# An antibody Fv against the phosphocarrier protein HPr

The binder covers a surface of bacterial HPr where helices present leucines among charged side chains, with loops alongside. Its heavy chain lies mainly over the helices and its light chain over the loops. All structures and binding outcomes here come from computation, not measurement.

Target sequence: MHQRTVAVGSRSGLHARPASLFVKAATQQPVKVTIGRDGESAVDARSLLSVLALGALHGESVVLTAEGDGAEAAVEELATLLLRDLDATP

Starting design: VH: QVQLVQSGAEVKKPGSSVKVSCKASGGDFGFYRTHWVRQAPGQGLEWMGGIFAYLGTTDYNQRFKGRVTITADESTSTAYMELSSLRSEDTAVYYCARMPMPGGDEPNSSYWGQGTLVTVSS VL: DIVMTQTPLSLSVTPGQPASISCRSSQSYVNSDGITFLHWYLQKPGQSPQLLIYFVSNRASGVPDRFSGSGSGTDFTLKISRVEAEDVGVYYCMQFVQYPYTFGQGTKLEIK

Folding the sequences together gives this model.
């Protein structure tokens, strides 16, 4: 199991385009990654509806978790994405 | 739909390098992994490596022992594969590709370029 | 490296008859979410590979329902219930869970 806590860098939070891009990256990982608020139930990062329902805000901390071969690389890549301002992408 | 268009065929001498390009149509280029796969004449498919362009992160098949370098330019939606110290055994068709992944629009995100023949001969 | 072994390496099939291709991995690989990254590609003569089946048993868009995939553990199978002339080419299985990603040797399907 690999786990990482990061603050959401996207100015609009995990809504609209930032959520779509994050989910796209999550679907390209070899393992399932879950995302949630600390101390709460996590949701499947590959589900756009679940990520939108999570509704993480700019600056809010979220926890990424994965298990299995490739979990560390997957979580770290997605954590790096979350730290970026995805609203600034073309 | 998305197309991956590769640079033209090349003839190279042993010891030289080749750089093949792969231009993607469609949006979000940086958020699709581009993979490189080669096929020697009459042989099967061999994965060489890939890149996640938005972050510039790469993965390589260690079989190539540092001879392969994969890069990308988001401004032109183009990925590149450079193979150095060419040998006759490197004669092959080189493909860029996007692979299927869980979730999302997976069948529509699995595309291959037309292939680039690289011939290495003295 | 995970070695993917296909059998047979060549098939000659009368149109309308079934075909079956086996793919065996050198080790079992299953992620914690239970998904097996085992795909099947068809490379028609003179063309790039095209996706047929992803994650063991899911047909790619536009693939006829006469193609099916199955398997678990280390043993996977692609079946064509009724072979047609357009099915000629080389079939590859592929694992995409562990670096380096690897393909089977290919199975050439011909019409006799």
């Amino acid at each position: 199991m690999h786990q990482r806590t990061v603050a959401v860098g996207s100015r609009s939070g995990l809504h609209a385009r930032p959520a779509s891009l994050f989910v796209k990256a999550a679907t390209q990982q070899p393992v399932k990654v879950t995302i949630g608020r600390d101390g709460e139930s996590a949701v499947d990062a590959r589900s756009l509806l679940s990520v939108l329902a999570l509704g993480a805000l700019h600056g809010e901390s979220v926890v990424l978790t994965a298990e299995g071969d490739g979990a560390e690389a997957a979580v770290e890549e997605l954590a790096t994405l979350l730290l970026r301002d995805l609203d600034a992408t073309p | 739909q998305v197309q991956l268009v590769q640079s033209g065929a090349e003839v190279k001498k042993p010891g030289s390098s080749v750089k093949v390009s792969c231009k993607a149509s469609g949006g979000d280029f940086g958020f699709y992994r581009t993979h490189w796969v080669r096929q020697a004449p009459g042989q099967g498919l061999e994965w060489m490596g890939g890149i996640f362009a938005y972050l510039g992160t790469t993965d390589y098949n260690q079989r190539f022992k540092g001879r392969v370098t994969i890069t990308a330019d988001e401004s032109t939606s183009t990925a590149y594969m450079e193979l150095s110290s060419l040998r006759s055994e490197d004669t092959a068709v080189y493909y860029c590709a996007r692979m299927p992944m869980p979730g999302g629009d997976e069948p529509n995100s699995s595309y291959w370029g037309q292939g680039t023949l690289v011939t290495v001969s003295s | 490296d995970i070695v993917m072994t296909q059998t047979p390496l060549s098939l000659s099939v009368t149109p309308g008859q079934p075909a079956s291709i086996s793919c065996r991995s050198s080790q079992s690989y299953v992620n914690s979410d239970g998904i097996t990254f085992l795909h099947w590609y068809l490379q028609k003569p003179g063309q790039s590979p095209q996706l047929l089946i992803y994650f063991v048993s899911n047909r790619a868009s536009g693939v006829p329902d006469r193609f099916s995939g199955s398997g678990s553990g280390t043993d996977f199978t692609l079946k064509i219930s009724r072979v047609e002339a357009e099915d000629v080419g080389v079939y590859y299985c592929m694992q995409f869970v562990q670096y380096p990603y690897t393909f089977g040797q290919g199975t050439k399907l011909e019409i006799k």

Numbering runs sequentially along each chain. Binder residues are marked heavy or light, and all others belong to HPr. Each candidate is built on the current lead, initially the starting design.

## The helical face and its flanking loops

Q: Does the candidate with heavy R33H, F52I and M101Q plus light S32H improve predicted binding?

A: No, it is a large regression. In the current lead, heavy Arg33 forms a salt bridge with Glu77, heavy Phe52 rests against Glu77 and Leu81, heavy Met101 meets Gln28, and light Ser32 hydrogen-bonds to the Glu67 backbone. The candidate cannot be placed reliably on HPr, so, as in any such case, explanations are inferences from the old contacts.

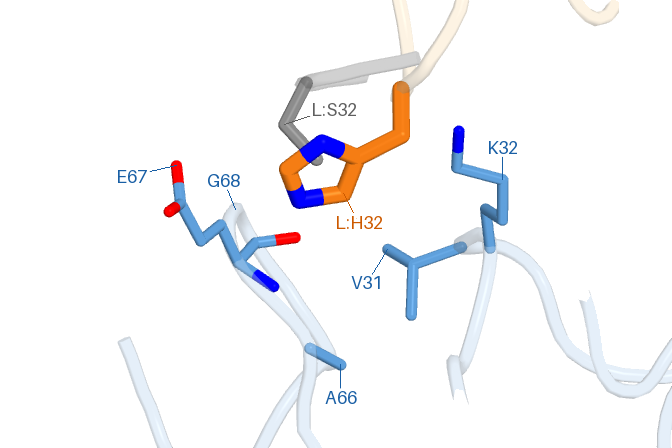
Light S32H overlaid on the earlier pose near target Lys32 and Glu67, with the old side chain gray, the new one orange and the target blue. Each close-up shows one of several predicted models, with close polar atoms joined by dashes; only those that persist from model to model count as bonds in the text.

Q: Would heavy F31W and R33K with light S32H and F37K tighten or loosen the modelled grip?

A: Loosen it greatly, leaving the pose uncertain. Heavy Phe31 sits among Leu21, Leu81, Leu86 and Thr89, where tryptophan may be too bulky. Lysine keeps the charge of heavy Arg33 but not its geometry, and light Phe37 gives up the ring that touches Pro30.

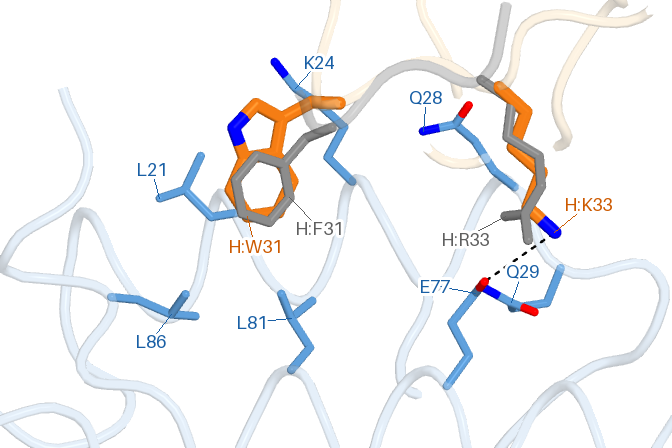
Heavy F31W and R33K near target Leu21, Glu77 and Leu81.

Q: What's the predicted binding verdict on heavy R33S and M101L?

A: Unfavorable: much weaker, with no dependable placement. Serine cannot reproduce the Glu77 salt bridge, and branched leucine may fit Gln28 differently from methionine.

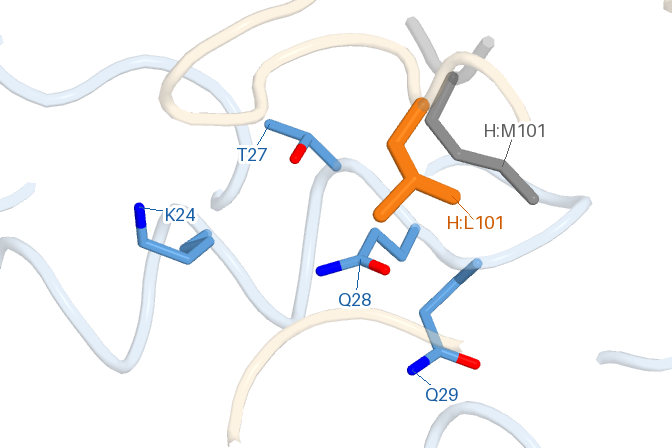
Heavy M101L overlaid on the earlier pose near target Thr27 and Gln28.

Q: Assume heavy F31M, R33Y and Y54A plus light D33G are introduced. Is binding predicted to drop?

A: Yes, steeply, and no clear pose emerges. Alanine removes the heavy Tyr54 ring from Leu81, Arg84, Leu86 and Thr89, while methionine replaces the neighboring ring. The charges that pair heavy Arg33 with Glu77 and light Asp33 with Arg46 also vanish.

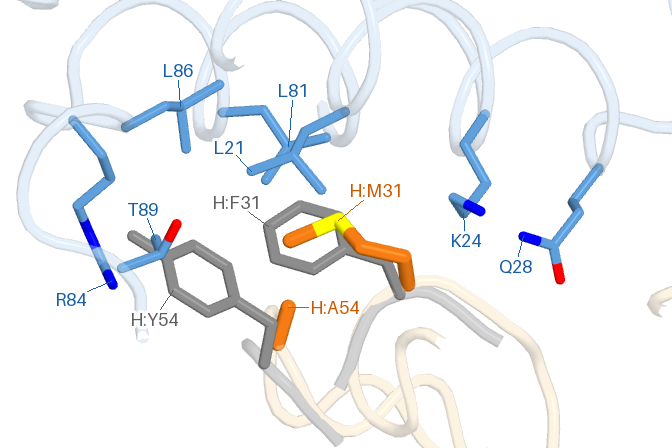
Heavy F31M and Y54A overlaid on the earlier pose near target Leu81, Arg84 and Leu86.

Q: Does heavy D28F with light S32K, D33S and V97Y represent a computed improvement in binding?

A: No, a major regression, with unresolved geometry. Heavy Asp28 pairs with Arg17 and Lys24, and light Asp33 with Arg46. Removing both acids plausibly spoils the match to these positive charges.

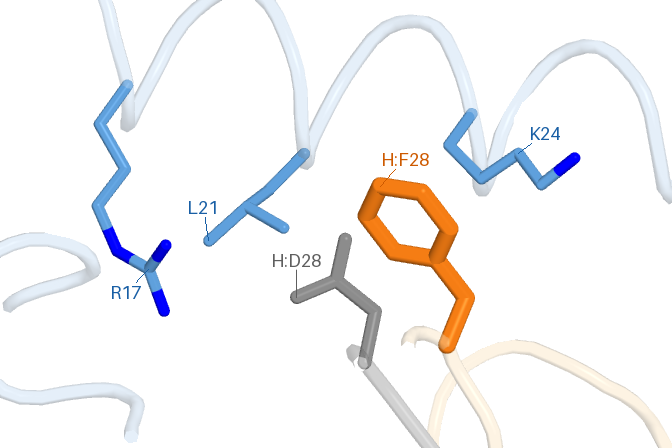
Heavy D28F near target Arg17, Leu21 and Lys24.

Q: Would heavy Y32A and R33S tighten or loosen the predicted hold on HPr?

A: Loosen it sharply, and the pose is unreliable. Heavy Tyr32 lies against Lys24 and hydrogen-bonds to it. The short replacements probably reach neither Lys24 nor Glu77.

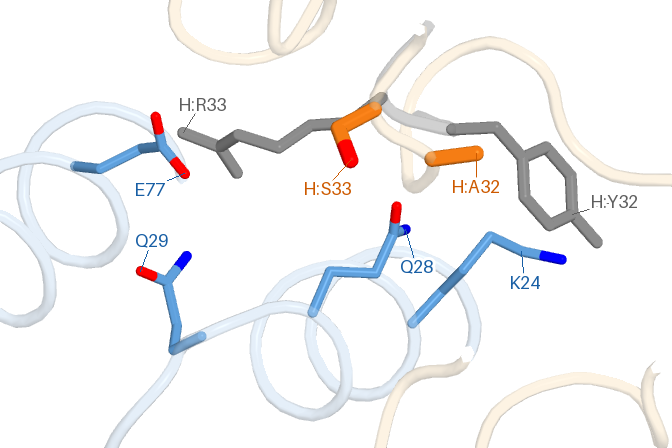
Heavy R33S and Y32A overlaid on the earlier pose near target Lys24 and Glu77.

Q: What's the computed verdict on heavy Y32F, Y54F and P102S with light S32E?

A: Unfavorable: far weaker binding, without a settled pose. Both rings remain, but the hydroxyl available to Lys24 goes, as does the heavy Pro102 ring beside Arg46. The new glutamate may also repel Glu67.

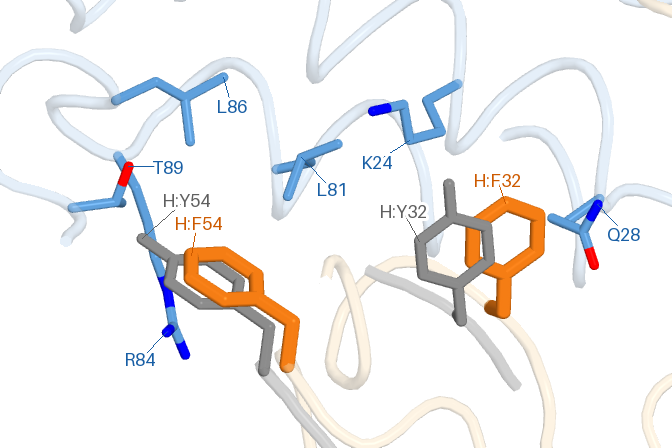
Heavy Y54F and Y32F near target Lys24, Arg84 and Leu86.

## Around the leucine patch

Q: Suppose heavy F31Q and light F37K are made. Is binding expected to fall?

A: Yes, a long way, and placement becomes doubtful. Polar side chains replace rings that cover the leucines and Pro30, probably a poor exchange on these nonpolar surfaces.

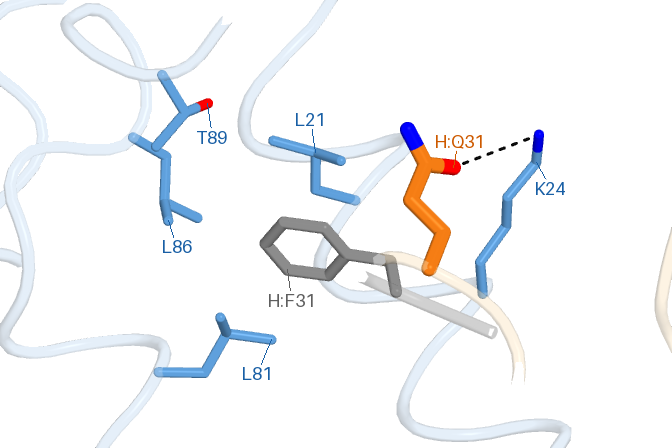
Heavy F31Q near target Leu21, Leu81 and Leu86.

Q: Do heavy F52R and light S32N improve modelled binding?

A: No, they set it far back, with no trustworthy pose. Arginine could in principle pair with Glu77, but it also brings charge next to Leu81, where phenylalanine offers a flat, hydrophobic face.

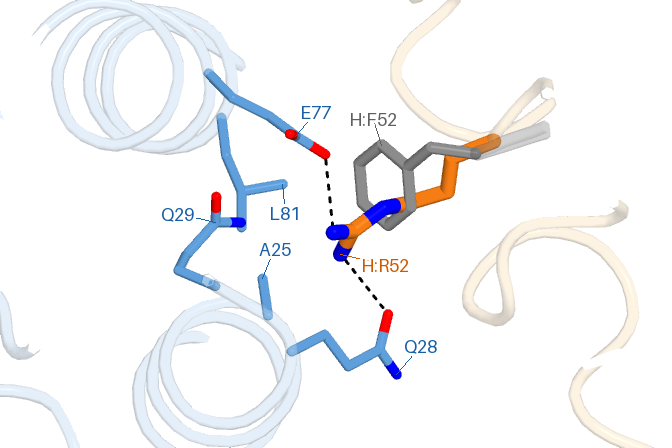
Heavy F52R near target Ala25, Glu77 and Leu81.

Q: Would heavy F31K and light D33E tighten or loosen the computed grip?

A: Loosen it severely, leaving the new contacts unknown. Burying lysine among leucines is likely costly, and the longer acid may alter the pairing with Arg46.

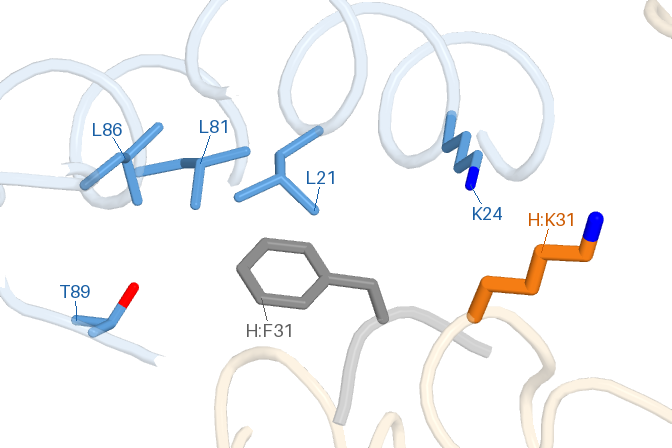
Heavy F31K near target Leu21, Lys24 and Leu86.

Q: What's the binding forecast for heavy D28P and F31S?

A: Unfavorable: predicted binding is much weaker and the pose ill-defined. Proline cannot form salt bridges with Arg17 and Lys24, and serine probably leaves the leucine patch uncovered.

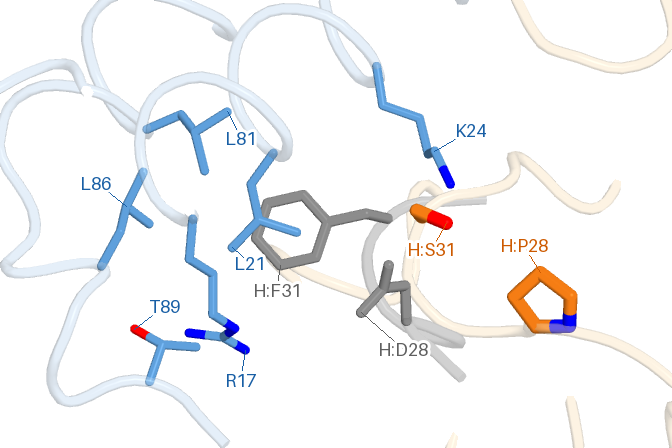
Heavy F31S and D28P near target Arg17, Leu21 and Leu81.

## The stretch from Thr27 to Pro30

Q: Assume heavy P100I and light Y99F are introduced. Is binding predicted to drop?

A: No, it is predicted to rise, and this candidate becomes the current lead. Neither original residue touches HPr steadily. Heavy Ile100, in CDR-H3, now grazes Thr27, light Phe99 makes no lasting contact, and heavy Met101 loses its contact with Gln28. These contacts do not explain the gain.

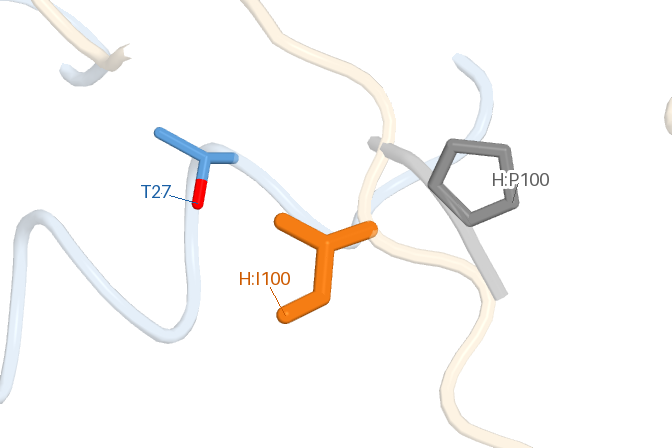
Heavy P100I near target Thr27.

Q: Does adding heavy Y32F and light N31D improve predicted binding?

A: No, it is a large regression. Heavy Phe32 still leans on Lys24 but loses the hydrogen bond. Light Asn31 bonds to the Pro30 backbone, whereas aspartate only brushes Val31, Lys32 and Glu67, perhaps because its side chain cannot donate a hydrogen bond. Either loss could matter.

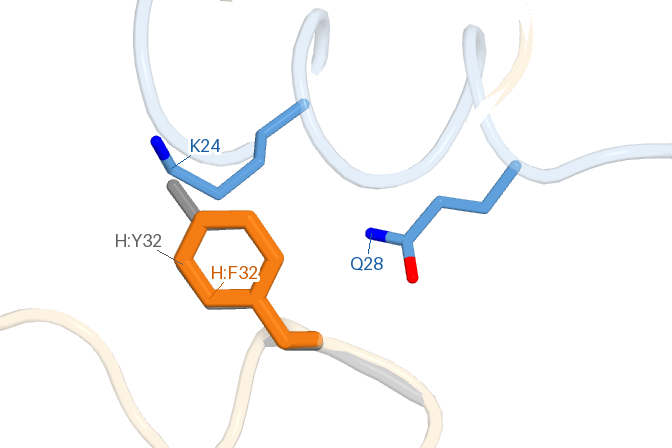
Heavy Y32F near target Lys24 and Gln28.

Q: Would heavy F31G and R33F with light D33S and V97T tighten or loosen the modelled hold?

A: Loosen it greatly, with no convincing placement. The ring on the leucines and the charge facing Glu77 disappear together. That probably outweighs changing light Asp33, against Lys32, or light Val97, which just reaches Asp69.

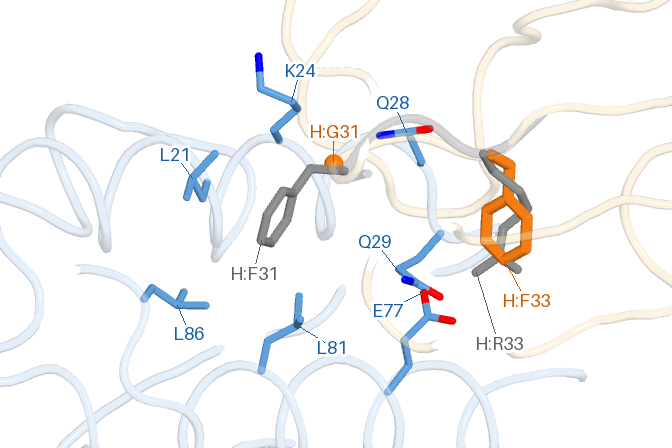
Heavy F31G and R33F overlaid on the earlier pose near target Leu21, Glu77 and Leu81.

Q: What's the predicted verdict on light N31D and F96Y?

A: Unfavorable: weaker binding. Light Asp31 loses the Pro30 backbone bond and finds no steady partner, while light Tyr96 only skims Gln28 and Pro30, as phenylalanine does. Heavy Leu55 gains contact with Glu77, but heavy Phe52 no longer presses on Leu81, nor light Ser32 on Glu67.

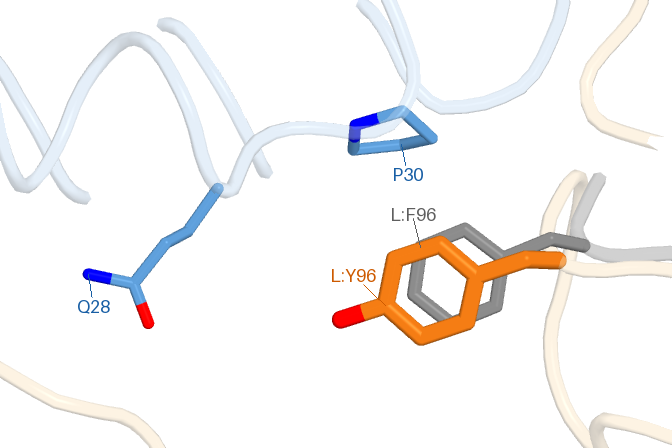
Light F96Y near target Gln28 and Pro30.

Q: Suppose heavy M99I joins light T36E, F37Q and F96Y. Is binding expected to drop?

A: No, it is predicted to rise greatly, and all four substitutions enter the current lead. Light Gln37, in CDR-L1, trades ring contact with Pro30 for a hydrogen bond to the Gln29 backbone. Light Tyr96, in CDR-L3, now bonds to the Gln28 backbone and nestles against Gln28 and Pro30. Light Tyr101 gains contact with Pro30 and heavy Leu55 with Glu77, while light Ser32 stops resting on Glu67.

Heavy position 99 and light position 36 have no steady contact before or after. The new backbone bonds are a plausible cause, though no substitution is isolated. Light Tyr96 makes no such bond alongside light N31D, so its role appears to depend on its neighbors.

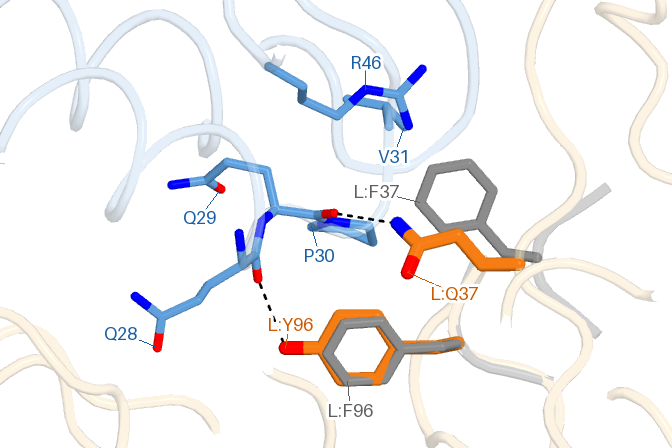
Light F37Q and F96Y near target Gln28, Gln29 and Pro30, with the old binder overlaid on the new pose.

## The helices at Leu81 and Lys24

Q: Does the candidate with heavy F31Y, Y54E and L55Y plus light Y29W improve computed binding?

A: No, it regresses badly and cannot be positioned with confidence. A hydroxyl and an acid arrive at the leucine patch, and tyrosine may crowd the place of heavy Leu55 against Glu77, Thr80 and Leu81. Light Tyr29 has no stable contact to lose.

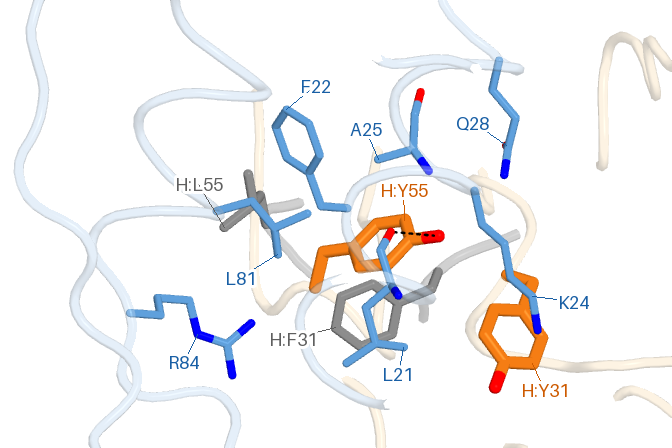
Heavy F31Y and L55Y near target Leu21, Leu81 and Arg84.

Q: On this lead, would heavy Y32F and light N31D tighten or loosen the predicted grip?

A: Neither, likely, so the current lead stays. Heavy Phe32 again touches Lys24 without the hydrogen bond. Here, however, light Asn31 merely grazes Glu67, and its replacement brushes Lys32 and Arg46. Light Asp33 gains a salt bridge with Lys32 but approaches the like-charged Asp44. The pair may cost less than before because light Asn31 has no Pro30 bond left to lose.

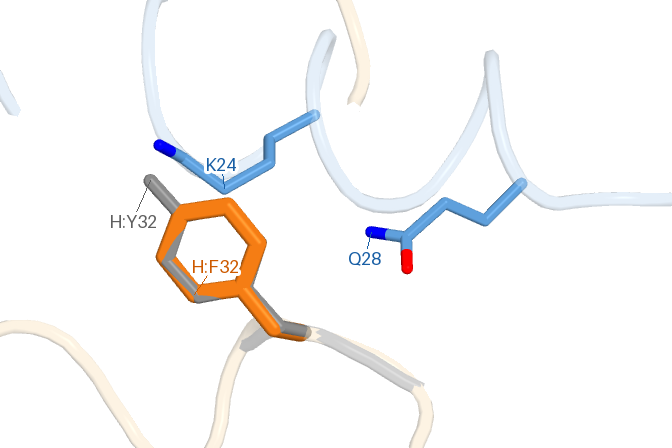
Heavy Y32F beside target Lys24 and Gln28.

## The whole interface

The best design carries heavy M99I and P100I with light T36E, F37Q, F96Y and Y99F. It is predicted to bind far better than the starting design, and its interface is modelled with confidence.

Final design: VH: QVQLVQSGAEVKKPGSSVKVSCKASGGDFGFYRTHWVRQAPGQGLEWMGGIFAYLGTTDYNQRFKGRVTITADESTSTAYMELSSLRSEDTAVYYCARIIMPGGDEPNSSYWGQGTLVTVSS VL: DIVMTQTPLSLSVTPGQPASISCRSSQSYVNSDGIEQLHWYLQKPGQSPQLLIYFVSNRASGVPDRFSGSGSGTDFTLKISRVEAEDVGVYYCMQYVQFPYTFGQGTKLEIK

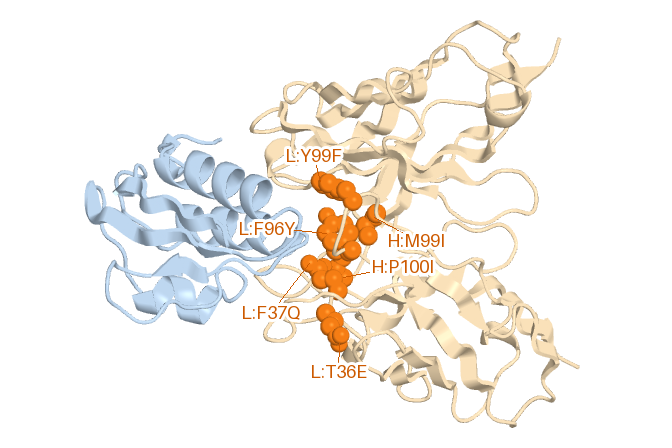
The final complex, with HPr pale blue, the binder pale orange and side chains that differ from the start as orange spheres.

On the helices, the predictions favor hydrophobic cover around Leu81: rings at heavy Phe31, Phe52 and Tyr54, with heavy Leu55 alongside. Polar partners surround this patch. Heavy Arg33 and Thr57 engage Glu77, heavy Asp28 pairs with Arg17, and heavy Glu106 and Tyr32 meet Lys24, although that tyrosine's hydroxyl appears dispensable in the final design when light N31D accompanies its loss.

Along Gln28 to Pro30, they favor side chains that hydrogen-bond to the target backbone, as light Gln37 and Tyr96 do together, with the rings of light Tyr96 and Tyr101 against Pro30.

They argue against shrinking or adding charge to the hydrophobic cluster, or removing the charges facing Glu77 and Arg17. Every candidate replacing heavy Phe31 or Arg33 fares far worse, though always with other substitutions present. The predicted gains come with that core intact and changes at positions that initially touch HPr little or not at all.